Side chains at the interface of a minibinder and an Imm33-like protein

The target is a bacterial Imm33-like domain-containing protein, and the sequence here may be just one domain of it. The site consists of strands and adjoining loops, with aromatic and aliphatic side chains set among charged, mostly acidic ones.

Target sequence: MADDPAALRTQQEALCARHGLQAVEPEEMVAVAMSTLGRMPIYGTRIALSEGDNVSWFFHCGEYSDADDFYQPLHAAHLSTYLPSVLPYLRLPPGARFIIDAAGYEDIWMA

Starting minibinder, 81 residues: MKKTKKERFREELKEALEKYEDNPLEFAKFVLKKMGLSPKNLESFKKAIRYIWENFPDISGSVYTLYMKGYRKFIKLLEKQ

The two are predicted to dock like this:
Amino acid sequence: MADDPAALRTQQEALCARHGLQAVEPEEMVAVAMSTLGRMPIYGTRIALSEGDNVSWFFHCGEYSDADDFYQPLHAAHLSTYLPSVLPYLRLPPGARFIIDAAGYEDIWMA
Amino acid sequence: MKKTKKERFREELKEALEKYEDNPLEFAKFVLKKMGLSPKNLESFKKAIRYIWENFPDISGSVYTLYMKGYRKFIKLLEKQ
Repeated sequence: MADDPAALRTQQEALCARHGLQAVEPEEMVAVAMSTLGRMPIYGTRIALSEGDNVSWFFHCGEYSDADDFYQPLHAAHLSTYLPSVLPYLRLPPGARFIIDAAGYEDIWMA
Repeated sequence: MKKTKKERFREELKEALEKYEDNPLEFAKFVLKKMGLSPKNLESFKKAIRYIWENFPDISGSVYTLYMKGYRKFIKLLEKQ
């Protein structure tokens, strides 16, 4: 799965279609709260980009913090190593939010 | 200056996390009652979790963990009947 980009894209597009959403290409960079990895649940938020911005996706696990260094930039290509469970959601359009856990909980909505 | 309803609810949630640490079912019921939601369907649990994440992100993981334990206990009780 992670080693087949076409299969991942098909999965991502199918997820969007199942929710009646237009798939949107992810940016090359995402924001991840690296210190929270391994905790549950996993939260994803995709914001609308302003001109000049290159990060729309924000992921964290467990507890959120408003510390200035809470999020770190990460190339999306590295998500397969650090947070592979979010890969199916990457083409959800700006405004999308999700919460998932390791026990099958999945909630996707538009903010 | 008085606390807003939202600030009061945040404080109640923090107190409830401690109070019901060993009683997840009662914690889940507390959240649903405060929010006026039914425990009988998944959408009510999802609405509560979404609201907590959007409004009180700093405690949302703790609330999720205890709340989901309570929800799972509730579902198991229904299956026994």

Every structure and binding effect described here is a computed prediction rather than a measurement.

On the starting binder's helix 3, K46 lies against target Y105 and D107, R50 and E54 form salt bridges with target D107 and R97 respectively, and W53 rests on target Y43, H60, I99 and W109. Binder P57, in the following loop, meets target Y64. On helix 4, binder S60, G61 and S62 hydrogen-bond to target E63. Farther along, the binder's own Y64 touches target P41 and D101, binder M68 touches target Y105, and binder R72 pairs with target D101. Each round applies its swaps to the binder, starting from the best design so far.

1. Y64F+Y67F makes the binder bind better in the prediction, and both swaps carry forward. Without its hydroxyl, binder residue 64 gives up a hydrogen bond to target D101, but the ring still packs against P41 and D101 and now reaches Y105. Binder G61 gains a backbone hydrogen bond with target G62. Binder residue 67 has no lasting target contact, so F64 is the likelier contributor, though neither swap is tested alone.

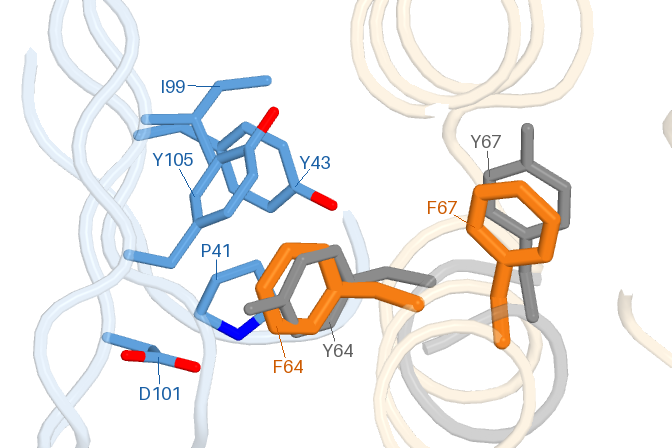
Y64F+Y67F near target P41, D101 and Y105, with old side chains gray, new ones orange and target residues blue. Dashes in these pictures mark polar contacts in a single prediction; some don't hold up in repeat predictions, and the text doesn't count them.

2. The binder bearing S44N+Y71E is predicted to outperform the best design so far, and both swaps stay. Neither position, on helices 3 and 4 respectively, holds a contact with the target before or after. Binder I49 loses its packing with target Y105, and binder R72 its salt bridge with target D101. The contacts do not explain this gain.

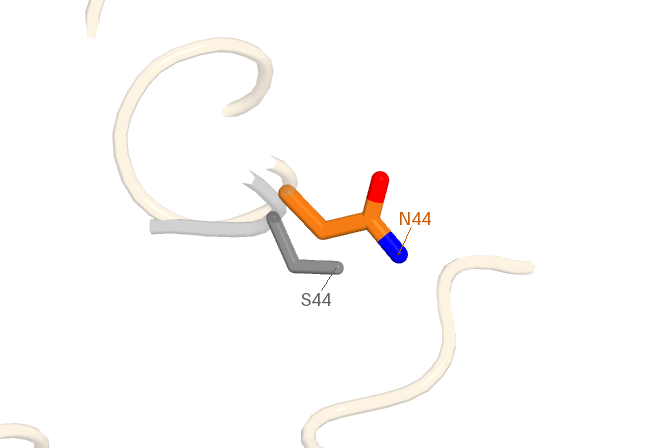
S44N, with no target residue near enough to draw.

3. With G61E, the modelled binder underperforms the best design so far by a wide margin. The glutamate, early in helix 4, forms a salt bridge with target R39 but sits close to the like charge of E63. The glycine's backbone hydrogen bonds to target G62 and E63 disappear, as do those made by binder I59 and S60. Bulk and repulsion probably disturb the close approach to the target loop.

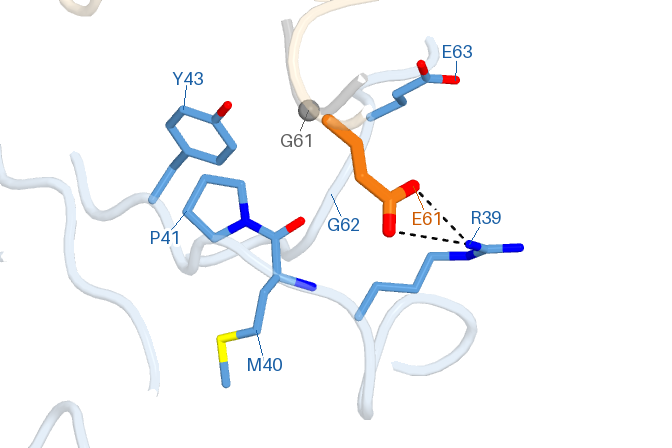
G61E beside target R39, G62 and E63.

4. W53L+E54Y makes predicted binding far worse. On helix 3, the leucine keeps target Y43 and I99 but loses the tryptophan's contacts with H60, R97 and W109. Binder residue 54 loses its salt bridge with target R97 and gains nothing in return. Leucine probably covers too little of the strand surface, although the two losses are not separated here.

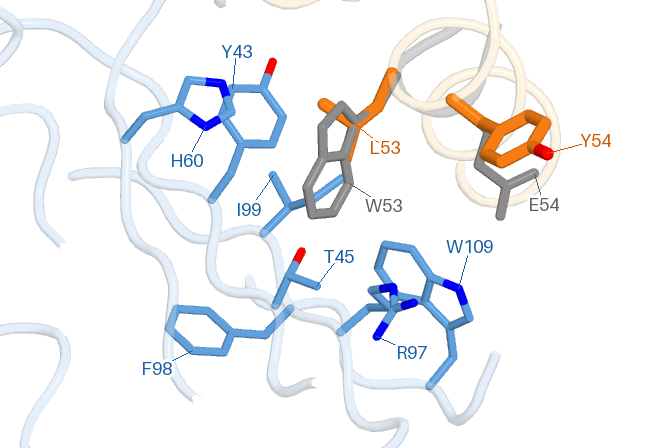
W53L+E54Y with target Y43, H60, R97, I99 and W109.

5. The binder bearing K46L+F64Y is predicted to fall far behind the best design so far. It has no reliable placement on the target, so its new contacts are unknown. Beforehand, binder K46 packs against target Y105 and D107 and hydrogen-bonds to the E106 backbone, a bond that a leucine side chain cannot make. Because the starting binder docks with tyrosine at 64, K46L is the stronger suspect.

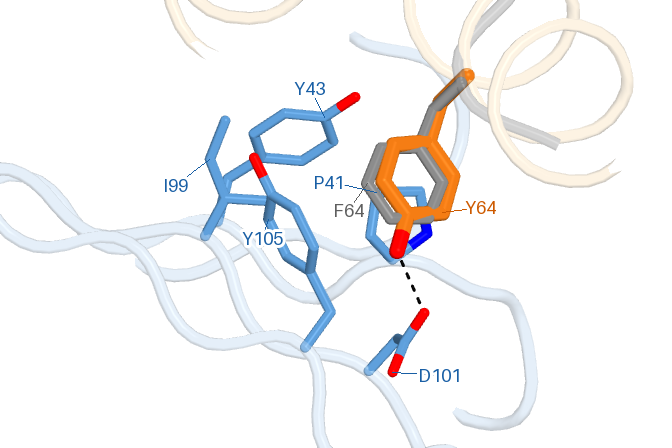
F64Y with target P41, I99, D101 and Y105.

6. With S62K+F64I, the binder is computed to do far worse than the best design so far. Binder S62 hydrogen-bonds to target E63 through both backbone and side chain, whereas lysine merely rests against it despite the opposite charge. The isoleucine touches target Y43 in place of the ring's P41, I99, D101 and Y105. Binder P57, I59 and S60 also lose backbone hydrogen bonds, and new contacts from binder I49, E54 and M68 apparently cannot compensate.

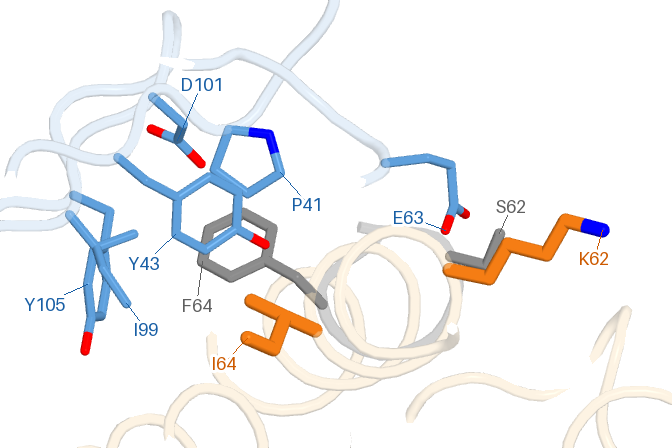
S62K+F64I with target P41, Y43, E63 and Y105.

7. S60M+F64D makes expected binding far worse, and no trustworthy bound arrangement emerges. Methionine lacks the hydroxyl with which binder S60 bonds to target Y43. Aspartate would replace a nonpolar ring with a negative charge near target D101. Either change could be responsible.

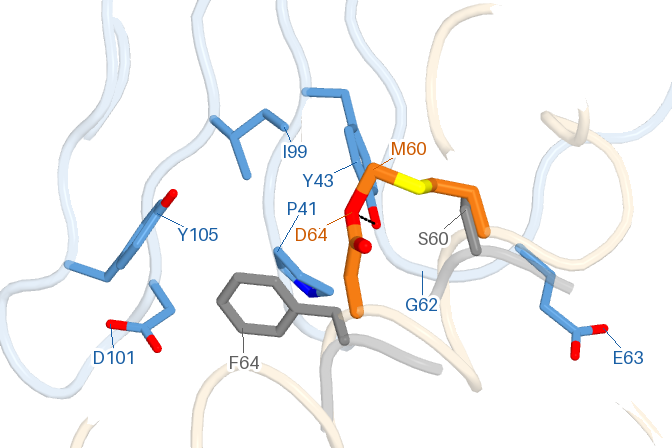
S60M+F64D with target Y43, E63, D101 and Y105.

8. The binder bearing K46E greatly underperforms the best design so far in the prediction, and cannot be placed with confidence. This single swap isolates binder position 46. The lysine's chain lies along target Y105 and D107 while its amine bonds to the E106 backbone. Glutamate cannot donate that bond and is probably repelled by this acidic stretch.

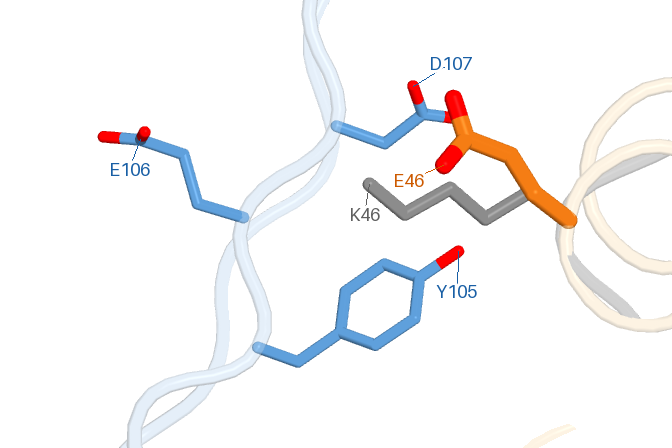
K46E laid onto the earlier design's pose, beside target Y105, E106 and D107.

9. With R50Q+F64M, the modelled binder falls far short of the best design so far. The glutamine still lies against target W109, but a hydrogen bond replaces the salt bridge with D107. The methionine retains only target P41 from the ring's partners. Binder K46 lets go of target Y105 and E106, and binder G61 of target G62, while binder M68 and R72 gain contacts. Lost charge pairing and reduced packing may both contribute.

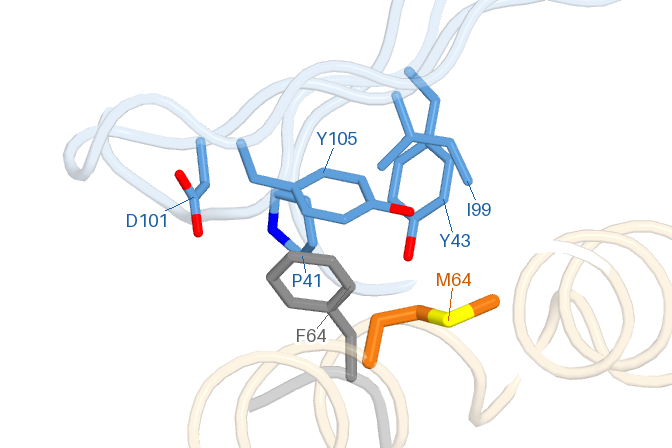
F64M with target P41, I99, D101 and Y105.

10. P57D+I59M makes predicted binding worse. In the binder loop, aspartate keeps the proline's packing and backbone hydrogen bond with target Y64. Methionine only grazes target E63, to which the isoleucine's backbone was bonded. The cost may come from that lost bond or from a looser loop, since proline restricts backbone motion.

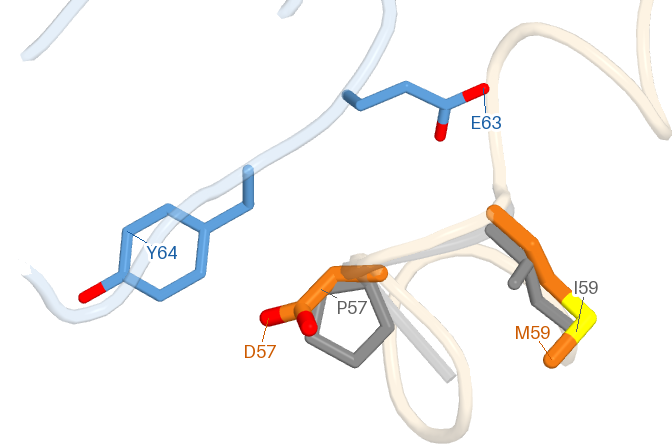
P57D+I59M beside target E63 and Y64.

11. The binder bearing M68I is predicted to outperform the best design so far, and the swap carries forward. Both side chains pack from helix 4 against target Y105. With isoleucine, binder I49 returns to target Y105 and binder R72 regains its salt bridge with target D101. The shorter, branched side chain may let these neighbours settle closer.

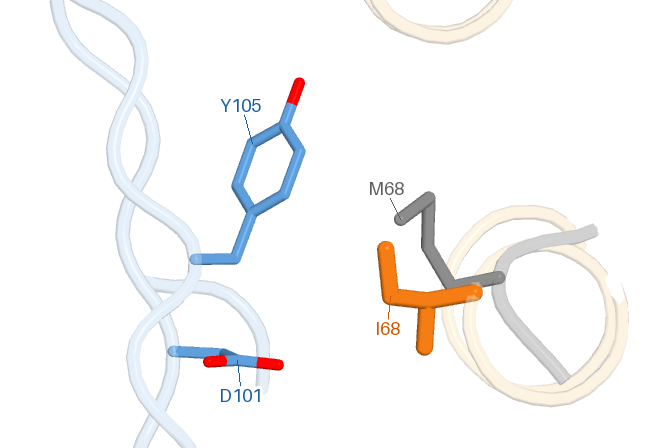
M68I beside target D101 and Y105.

12. With D58Y, the binder is computed to underperform the best design so far. The loop aspartate only brushes target E63 and Y64, whereas tyrosine packs against target Y64, S65 and D66 and hydrogen-bonds to D66. These added contacts do not explain the decline, and they show that a larger interface need not fare better.

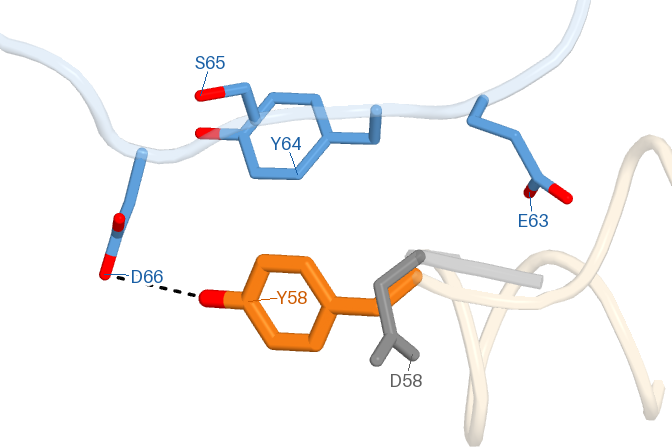
D58Y with target E63, Y64, S65 and D66.

13. K46H+I59T makes modelled binding far worse. Histidine keeps the lysine's packing with target Y105 and D107 and adds a hydrogen bond to Y105. Threonine turns a glancing contact with target E63 into a backbone hydrogen bond. The contacts alone give no reason for the drop, but a mostly neutral histidine may suit the acidic strand less well than lysine does.

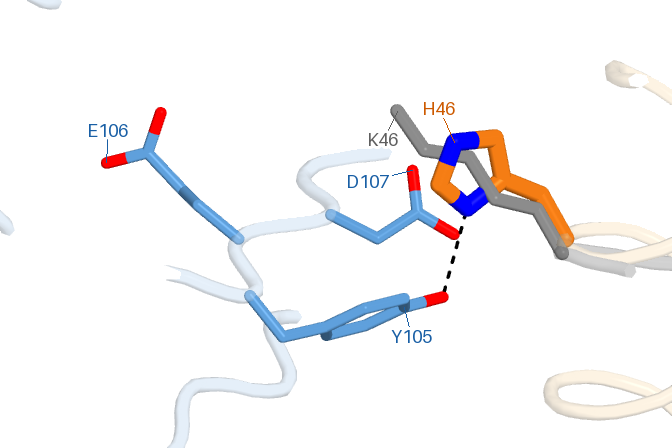
K46H beside target Y105, E106 and D107.

14. The binder bearing W53Y+F64D is predicted to trail far behind the best design so far. Tyrosine keeps target Y43, I99 and W109 and bonds to T45, but loses H60 and R97. Aspartate exchanges the ring's packing with target P41, D101 and Y105 for a hydrogen bond to Y43, and binder G61 loses its bond with target G62. The new polar contacts seem a poor trade for broad aromatic packing.

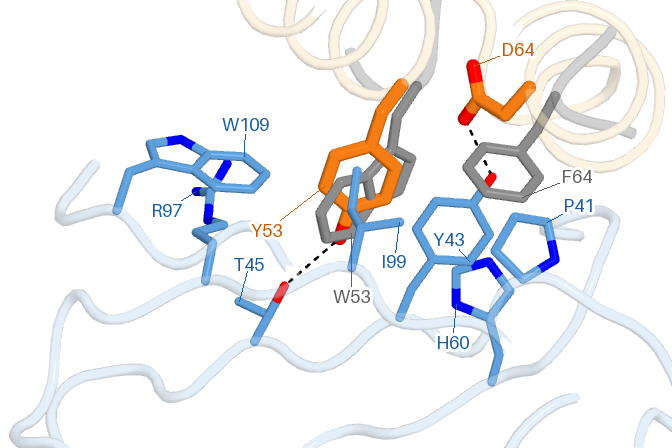
W53Y+F64D with target P41, Y43, T45, H60, R97 and W109.

15. With K46T+F64Q, the binder is expected to perform far below the best design so far, and its position on the target is uncertain. Threonine lacks the reach and charge of lysine beside target Y105 and D107. Glutamine puts a polar amide where the ring met target P41, D101 and Y105. Both changes plausibly hurt.

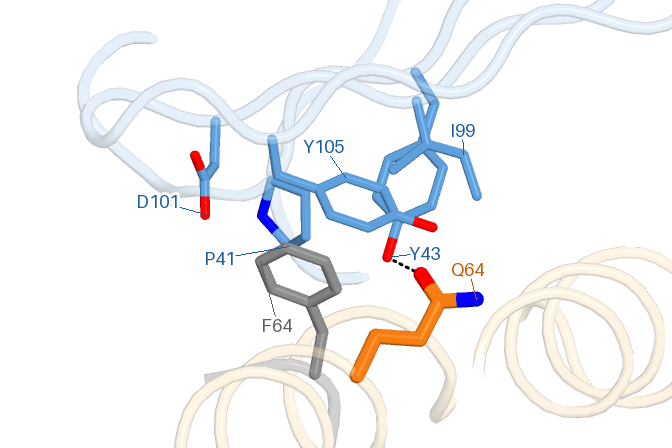
F64Q with target P41, D101 and Y105.

16. E54W leaves predicted binding about the same, and the swap is not kept. By this round binder E54 makes only marginal contact with target R97, and tryptophan packs against that arginine without evident benefit. This tolerance suggests that W53L was the more costly swap in round 4, although the two rounds start from different designs.

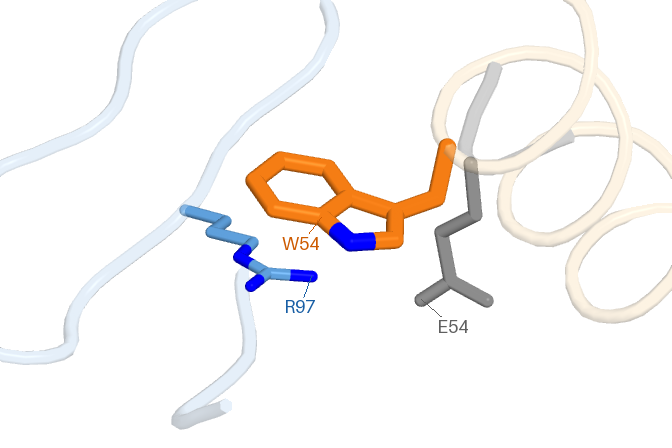
E54W beside target R97.

The best design overall comes from round 11 and carries S44N+Y64F+Y67F+M68I+Y71E. It is predicted to bind far better than the start, with a confidently modelled interface.

Final sequence: MKKTKKERFREELKEALEKYEDNPLEFAKFVLKKMGLSPKNLENFKKAIRYIWENFPDISGSVFTLFIKGERKFIKLLEKQ

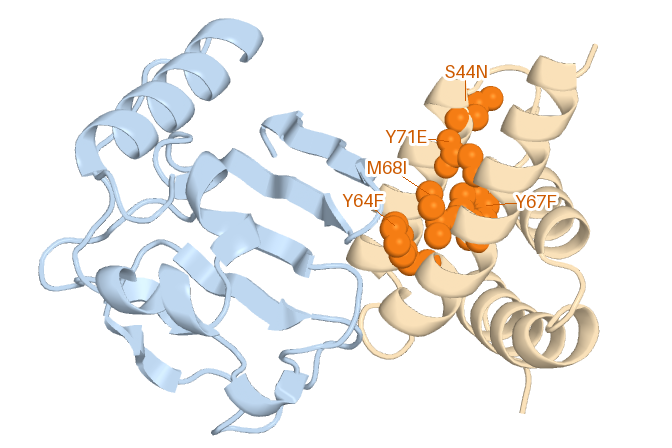
The final complex, with the target pale blue, the binder pale orange and side chains that differ from the start as orange spheres.

On binder helix 3, the predictions favor long, positive side chains facing the acidic strand: K46 at target Y105 and D107, and R50 paired with target D107. They also favor the broad ring of binder W53 across target Y43, H60, R97, I99 and W109, while binder position 54 appears more permissive. In the binder's loop and early helix 4, they favor keeping P57, D58 and I59, followed by small residues: S60 bonding to target Y43, G61 to target G62 and E63, and S62 to target E63. Farther along, they favor a nonpolar ring at binder 64, aliphatic I68 joining binder I49 on target Y105, and binder R72 paired with target D101.

The predictions argue most directly against glutamate at binder 46 or 61 and, less strongly, tyrosine at 58, each tested alone. They also disfavor shrinking binder W53, neutralizing R50, enlarging S60 or S62, and removing the ring at 64, though that evidence comes from paired swaps.